# Side-chain replacements in a minibinder against a LysR substrate-binding domain-containing protein

The target was a LysR substrate-binding domain-containing protein from Herpetosiphon.

Target sequence: MNYYFFDQLGRWLAQHGYEYSCPIQRNPQAADVHVCWVEALPLIGKVTSDLAFWDFDRLAVPLEQQAYVLEQANLAQLNVVEANFPRKRWLRLHIPNAMTIAVSARPFSAECMKLVQLPFSTPSNGYYRSLVLLNPRSYSSIQQVVWPGWRLPSKPAIKFIKTMLKSFD

Starting binder sequence: SDEEFLEEMRRIVERVRRALERAGDDLYLNVRMKSLDKDPDILRARITMFNAKTGEEEEFTLTGSIEIIYELKQELKKIFE

Predicted starting complex, target first:
């Protein structure tokens, strides 16, 4: 279990004015930390960064199931984001990005690493999804954080995670 | 006052403990936290208690320093150990 990382994460979020939620008891249906914020980017519009941090060591996710669990968590998160930002009522002035961060002190499988790097087709409705793998014992190293490919809507969330990890050292 | 805040914290912890005795594994506890806009050192914590069997939901709100709110969070975690 990654208690120290998640306590640091929660304290950092609070100190920087982010609203976040976490379950107190074990809940396999809820992320260990969920945070969502909106930023206005010049010439692009509003970007919503919806981040869900999952402790894969708390969930005891077997190595062979990591990629499946990660993808299912991200797809479920995307469904919630779509419900909160329905395209029927909005012009393309708001770009949601559903980012799932798997946290584990154990190795990630090759399938999981490959999944993070795949370009995901964005539905025509403009919802973005992305995946991150994070080892909390080496969170400032690029080799210990597997990042998705660069996309403009993911830039605020990637910057957020990098800034947070630098403050932990 | 600190005494009033500690007493309110005790009430919340006891209310959660009683709900756990009734609901067992059906009780879900979630904490939503945000700093106040005018004072980033003061947090508002919204604690949601949900009974999955009955559908009953209760919400508590507590405002205090980050240290005090994290003390509450730790006390709530102890109930589920």
């Amino acid at each position: 279990m990654n208690y120290y990382f998640f306590d640091q994460l929660g304290r950092w979020l609070a100190q920087h004015g982010y609203e976040y939620s976490c379950p107190i008891q074990r809940n396999p249906q809820a992320a260990d930390v969920h945070v969502c914020w909106v930023e206005a980017l010049p010439l692009i519009g509003k970007v919503t960064s919806d981040l869900a941090f999952w402790d894969f060591d708390r969930l005891a996710v077997p190595l062979e199931q990591q990629a499946y669990v990660l993808e299912q968590a991200n797809l479920a998160q995307l469904n919630v984001v779509e419900a909160n930002f329905p395209r029927k009522r909005w012009l393309r002035l708001h770009i949601p990005n559903a980012m799932t961060i798997a946290v584990s002190a154990r190795p990630f499988s090759a399938e999981c690493m490959k999944l993070v790097q795949l370009p995901f087709s964005t539905p025509s409705n403009g919802y973005y999804r992305s995946l991150v793998l994070l080892n909390p014992r080496s969170y400032s190293s690029i080799q210990q954080v597997v990042w998705p490919g660069w996309r403009l809507p993911s830039k605020p969330a990637i910057k957020f995670i990098k800034t947070m990890l630098k403050s932990f050292d | 006052s600190d005494e009033e805040f500690l007493e309110e914290m005790r009430r919340i912890v006891e209310r959660v403990r009683r709900a756990l005795e009734r609901a067992g594994d059906d009780l879900y506890l979630n904490v939503r936290m945000k700093s106040l806009d005018k004072d980033p050192d003061i947090l508002r914590a919204r604690i949601t208690m949900f009974n999955a069997k009955t559908g009953e939901e209760e919400e508590f709100t507590l405002t205090g320093s980050i240290e005090i709110i994290y003390e509450l969070k730790q006390e709530l975690k102890k109930i589920f150990e």

All structures and outcomes were computed rather than measured, with each replacement's effect inferred from a model's assessment of the predicted interface.

## p.Ser35Tyr

Once p.Ser35Tyr was introduced, the predicted interaction with the target weakened. Ser35, in the binder's first strand, had only grazed target Ala14 and Gly17, and with tyrosine there the binder could not be placed reliably. The ring was probably too large for the site. The starting sequence remained the working design.

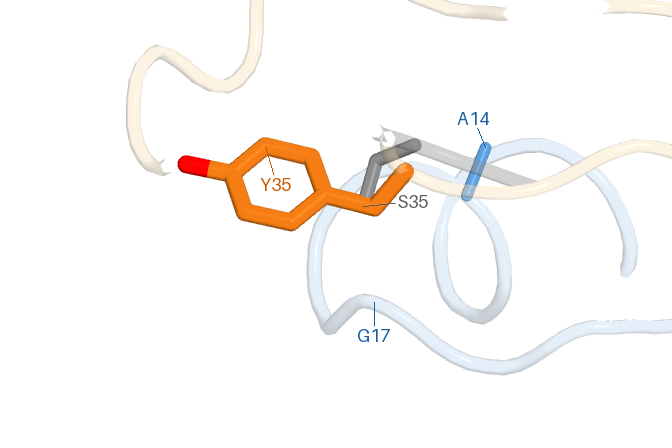
Close-up of p.Ser35Tyr, with the old side chain in gray, the new one in orange, and target Ala14 and Gly17 in blue. Dashes in these pictures mark polar contacts in a single prediction; the text counts only contacts that most of the models share.

## p.Leu29Asn

For predicted binding, p.Leu29Asn was detrimental. Binder Leu29, also in the first strand, had paired with target Ile24 through a backbone hydrogen bond and packed against it. The mutant had no dependable bound structure, so the role of that nonpolar packing remained uncertain.

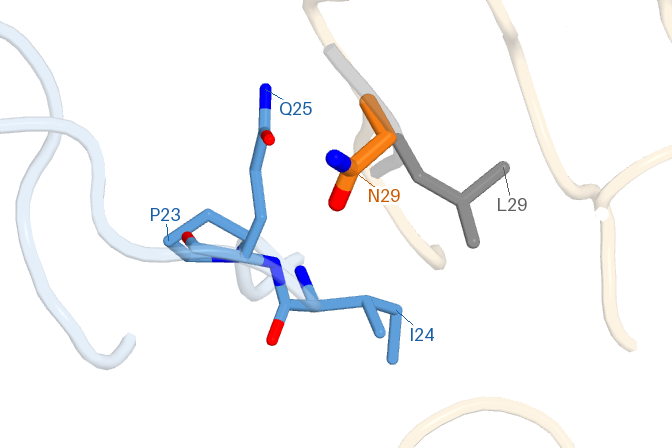
The p.Leu29Asn mutant laid onto the earlier design's pose, with target Pro23, Ile24 and Gln25.

## p.Gln74Arg

With p.Gln74Arg, the binder's modelled hold on the target tightened. Gln74, in the binder's second helix, had made no consistent target contact. The arginine lay near target Arg11, a pairing of like charges that did not explain the gain. Elsewhere, binder Phe80 gained a backbone hydrogen bond to target Arg26, while binder Tyr28 stopped packing against target Asn27. This mutant became the working design.

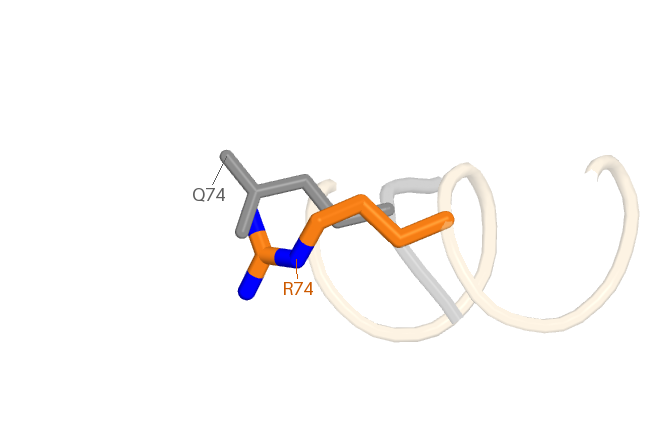
Close-up of p.Gln74Arg, with no target residue near enough to be drawn.

## p.Lys34Asn

The p.Lys34Asn mutant was predicted to perform worse than the working design. At this first-strand position, both lysine and asparagine rested against target Glu19. Since the contact survived, the likely cost was the loss of a positive charge beside an acidic side chain.

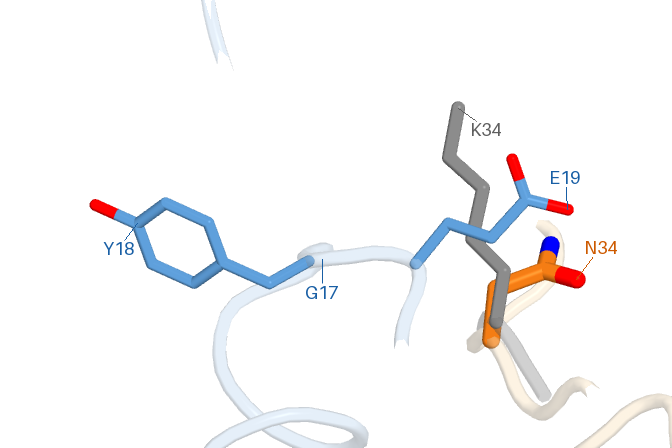
Close-up of p.Lys34Asn with target Gly17, Tyr18 and Glu19.

## p.Met33Trp

Per the model, binding fell sharply after p.Met33Trp. Met33, in the binder's first strand, had both paired with the backbone of target Tyr20 and packed against that residue. Tryptophan left no credible complex, suggesting that its rigid double ring could not fit where flexible methionine had.

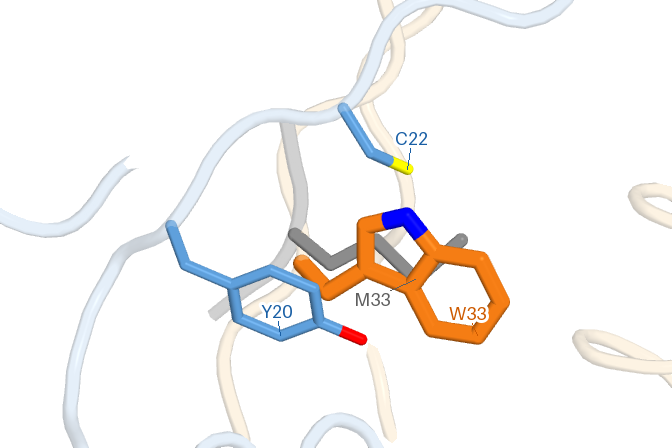
Close-up of p.Met33Trp with target Tyr20 and Cys22.

## p.Lys34Asp

Once p.Lys34Asp was introduced, the computed interaction weakened. Binder Lys34 had lain against target Glu19, whereas the mutant could not be positioned with confidence. Aspartate may have repelled the glutamate, although the setback with neutral asparagine suggested that losing lysine was costly in itself.

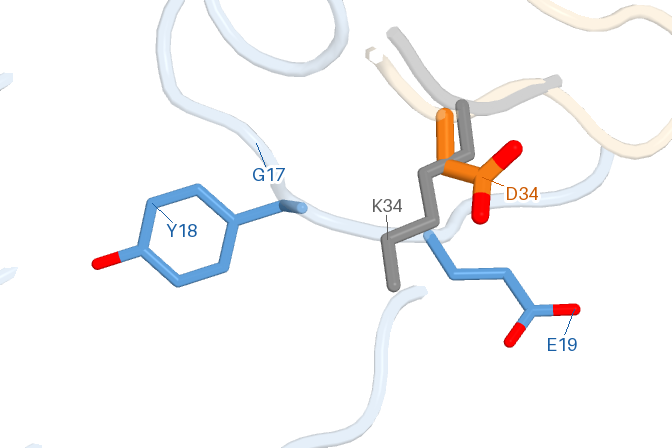
Close-up of p.Lys34Asp with target Gly17, Tyr18 and Glu19.

## p.Pro40Leu

For predicted binding, p.Pro40Leu was roughly neutral. Pro40, in a binder loop, had leaned on target Gln15, while leucine found no lasting partner. Binder Arg32 gained a salt bridge to target Glu19, and binder Phe80 lost its hydrogen bond to target Arg26. The proline's contact appeared dispensable, but leucine was not carried forward.

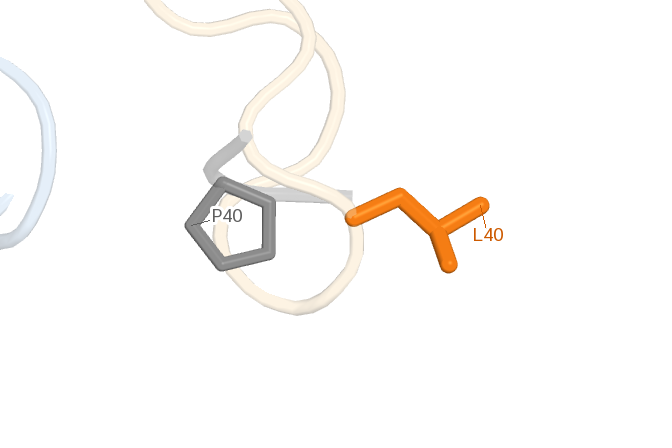
Close-up of p.Pro40Leu, with the old binder laid onto the new pose and no target residue near enough to be drawn.

## p.Leu29Phe

With p.Leu29Phe, the binder's predicted hold loosened greatly. Leucine's backbone pairing and packing with target Ile24 gave way to an uncertain placement of the binder. Phenylalanine is also hydrophobic, so the trouble probably lay in its bulk or flat shape.

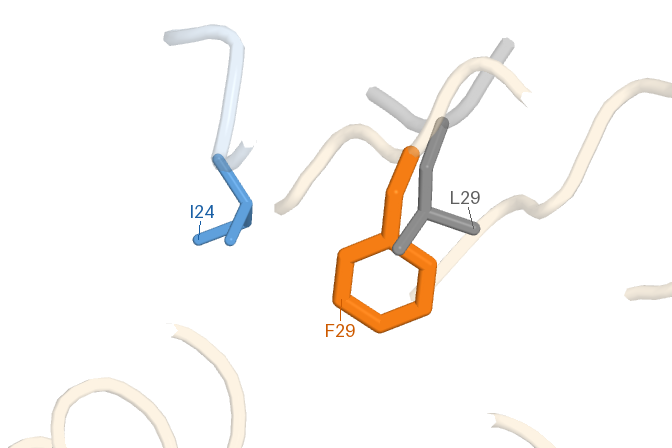
Close-up of p.Leu29Phe with target Ile24.

## p.Met33Arg

In the prediction, the p.Met33Arg mutant performed far worse than the working design. Methionine had sat against target Tyr20, but arginine yielded no trustworthy bound arrangement. Both side chains are flexible, which suggested that arginine's charge or extra length suited this aromatic neighbour poorly.

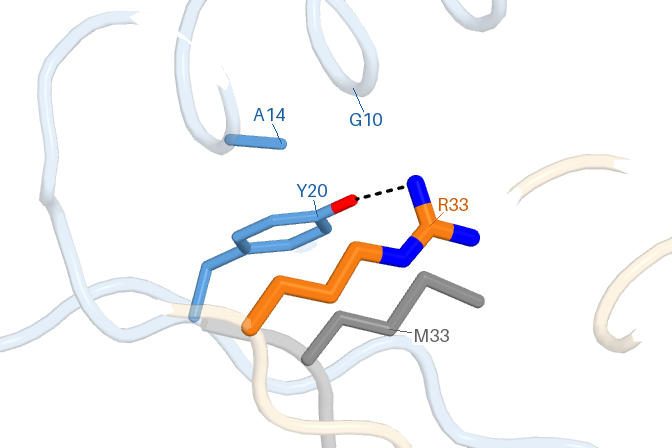
Close-up of p.Met33Arg with target Gly10, Ala14 and Tyr20.

## p.Ser35Thr

Modelled binding moved downward after p.Ser35Thr. In the working design, binder Ser35 hydrogen-bonded to the backbone of target Ala14; threonine merely packed there, despite also having a hydroxyl. Binder Arg32 gained its salt bridge to target Glu19, while binder Phe80 lost its bond to target Arg26. Together with the tyrosine result, this suggested little room for anything larger than serine.

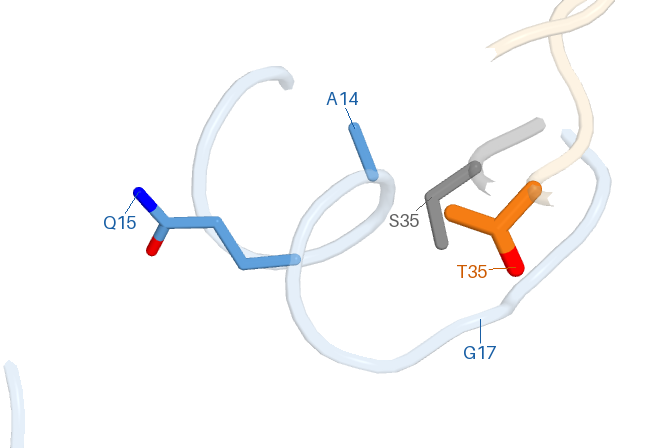
Close-up of p.Ser35Thr with target Ala14, Gln15 and Gly17.

## p.Leu43Trp

Once p.Leu43Trp was introduced, the predicted interaction weakened severely. Leu43, in the binder's second strand, had rested on Ala14 in a target helix. With tryptophan the model settled on no reliable complex, plausibly because the large ring crowded that helix.

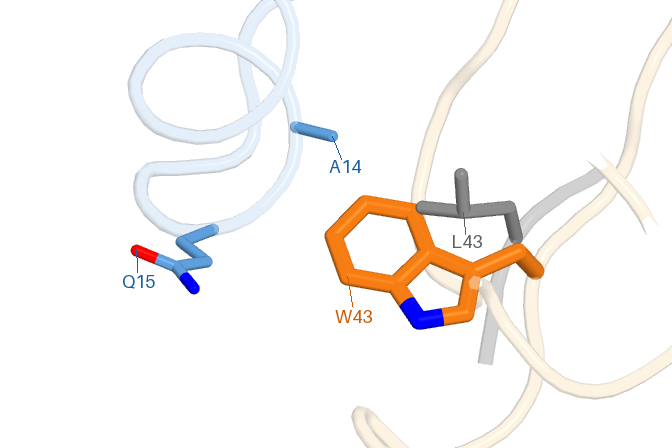
Close-up of p.Leu43Trp with target Ala14 and Gln15.

## p.Met33Tyr

For computed binding, p.Met33Tyr was detrimental. Tyrosine preserved methionine's backbone pairing and packing with target Tyr20 and also reached target Cys22. Binder Leu27 and Leu29 gained backbone hydrogen bonds to target Gln25, and binder Arg32 bridged to target Glu19, although binder Phe80 lost its bond to target Arg26. These mostly added contacts did not explain the decline, a reminder that a busier interface need not be a better one.

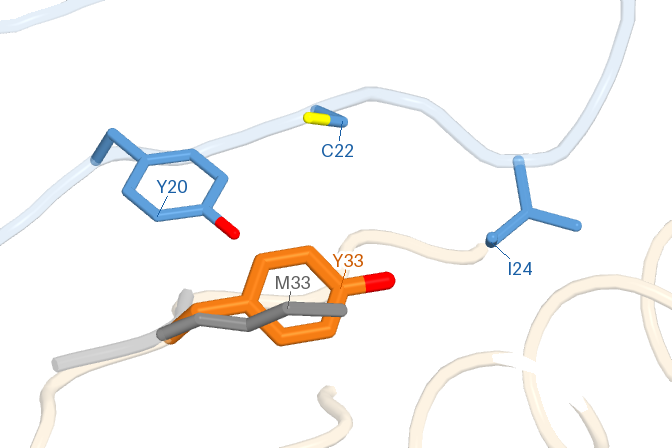
Close-up of p.Met33Tyr with target Tyr20, Cys22 and Ile24.

## p.Leu76Gly

With p.Leu76Gly, the modelled hold loosened drastically. Leu76, in the binder's second helix, had packed against target Ile24, and the mutant lacked a convincing bound position. Glycine has no side chain to pack and tends to destabilize helices, so both the contact and the fold may have suffered.

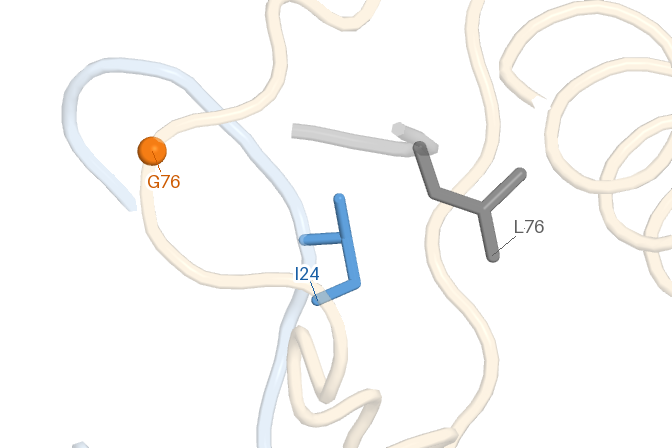
The p.Leu76Gly mutant laid onto the earlier design's pose, with target Ile24.

## p.Leu43His

The p.Leu43His mutant was predicted to fare worse than the working design. Histidine packed against target Ala14 as leucine had, but other contacts shifted. Binder Leu27, Tyr28 and Arg32 gained contacts with target Gln25, Asn27 and Glu19, respectively. Binder Tyr70 and Phe80 lost their hydrogen bonds to target Tyr20 and Arg26, and binder Arg74 no longer lay near target Arg11. As with tryptophan, a ring seemed to fit less well than leucine.

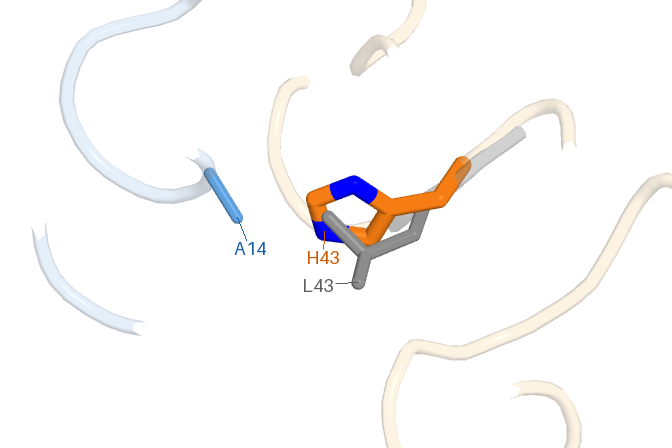
Close-up of p.Leu43His with target Ala14.

## p.Leu29Asp

Per the model, binding after p.Leu29Asp moved neither clearly up nor down. Aspartate gave up leucine's backbone pairing with target Ile24, yet still hydrogen-bonded to that residue's backbone and packed against it and target Pro23. Binder Met33 gained packing with target Cys22, while binder Arg32 lost contact with target Ser21 and binder Phe80 lost its bond to target Arg26.

The new contacts may have offset the losses, though they did not reveal why similarly shaped asparagine had done worse. The working design kept leucine.

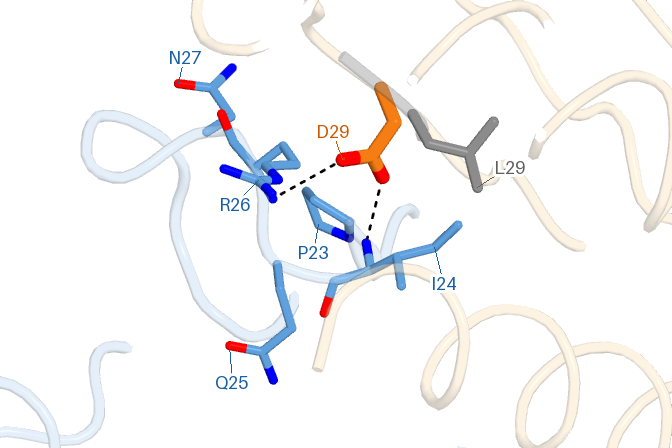
Close-up of p.Leu29Asp with target Pro23, Ile24, Gln25, Arg26 and Asn27.

## p.Pro40Gly

Once p.Pro40Gly was introduced, the predicted interaction strengthened greatly. Proline had packed against target Gln15, whereas glycine only brushed target Ala14 and Gln15. Binder Leu20 and Met33 gained packing with target Arg26 and Cys22, respectively, and binder Arg32 formed its salt bridge to target Glu19. Binder Val31, Arg32 and Leu43 lost their respective packing with target Ile24, Ser21 and Ala14.

Leucine had removed the proline without benefit, so glycine's small size or backbone freedom may have let the binder settle differently. The replacement joined p.Gln74Arg in the working design.

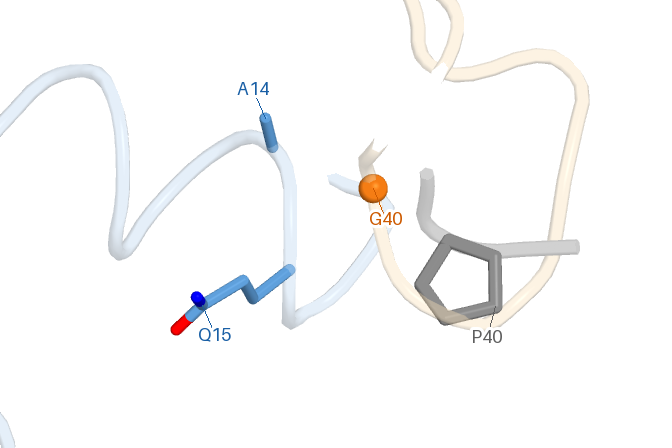
Close-up of p.Pro40Gly with target Ala14 and Gln15.

## p.Val31Leu

For predicted binding, p.Val31Leu was strongly detrimental. Val31, in the binder's first strand, had paired with the backbone of target Cys22. Leucine kept that bond and added packing against target Cys22 and Ile24. Binder Leu27 and Leu29 gained backbone bonds to target Gln25, and binder Leu43 again met target Ala14.

However, binder Leu20, Tyr28 and Met33 lost their respective packing with target Arg26, Gln25 and Cys22. The longer side chain may have shifted the binder, and leucine also favors strands less than valine does.

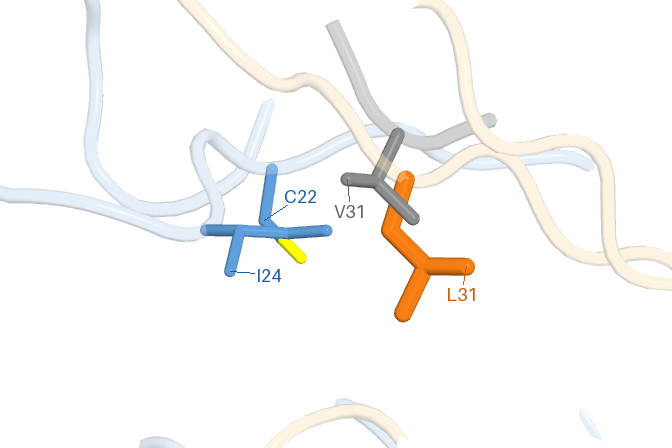
Close-up of p.Val31Leu with target Cys22 and Ile24.

## p.Tyr70Phe

With p.Tyr70Phe, the binder's computed hold tightened. Tyr70, in the binder's second helix, had packed against target Asp7 and Gly10 and hydrogen-bonded to target Tyr20. Phenylalanine lost that bond but extended the packing to target Arg11, while binder Met33 lost contact with target Cys22. Removing the hydroxyl perhaps let the ring lie more comfortably along the target helix. The replacement was carried forward.

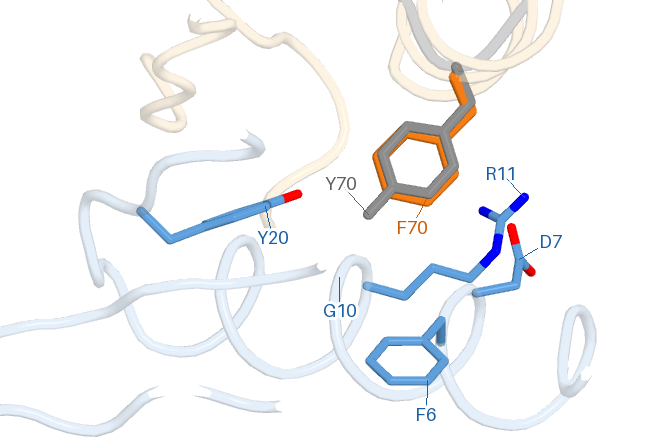
Close-up of p.Tyr70Phe with target Phe6, Asp7, Gly10, Arg11 and Tyr20.

## p.Pro40Gly + p.Tyr70Phe + p.Gln74Arg

The best design overall carried p.Pro40Gly + p.Tyr70Phe + p.Gln74Arg. It was predicted to bind far better than the starting sequence, and its interface was modelled with confidence.

Final binder sequence: SDEEFLEEMRRIVERVRRALERAGDDLYLNVRMKSLDKDGDILRARITMFNAKTGEEEEFTLTGSIEIIFELKRELKKIFE

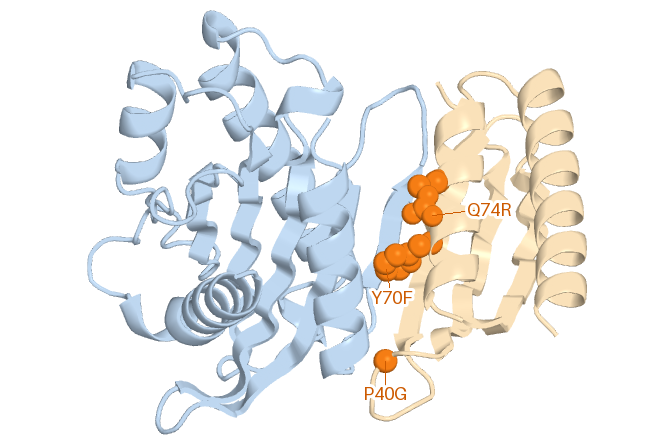
The whole final complex, with the target in pale blue, the binder in pale orange and the side chains that differ from the start as orange spheres.

## What this target wanted from a binder

The predictions favored a binder strand whose Leu29, Val31 and Met33 paired with the backbones of target Ile24, Cys22 and Tyr20. They preferred compact valine at binder position 31 and flexible, uncharged methionine at 33, while 29 accepted leucine or aspartate but not asparagine or phenylalanine. Further along, they favored positive Arg32 and Lys34 beside target Glu19, and small, hydrogen-bonding Ser35 beside target Ala14.

The binder's second helix supplied much of the remaining interface. Phenylalanine was preferred to tyrosine at 70, against target Asp7, Gly10 and Arg11, and leucine to glycine at 76. Binder Lys77 and Phe80, neither of which was varied, packed against target Ile24, with Lys77 also forming a salt bridge to target Asp32. Glycine at binder position 40 and arginine at 74 were favored too, apparently for indirect reasons.

The predictions argued against larger side chains at binder positions 31 and 35, aromatic rings at 29, 33 and 43, arginine at 33, and loss of the positive charge at 34. Throughout, a side chain's fit appeared to matter more than how much of the target it touched.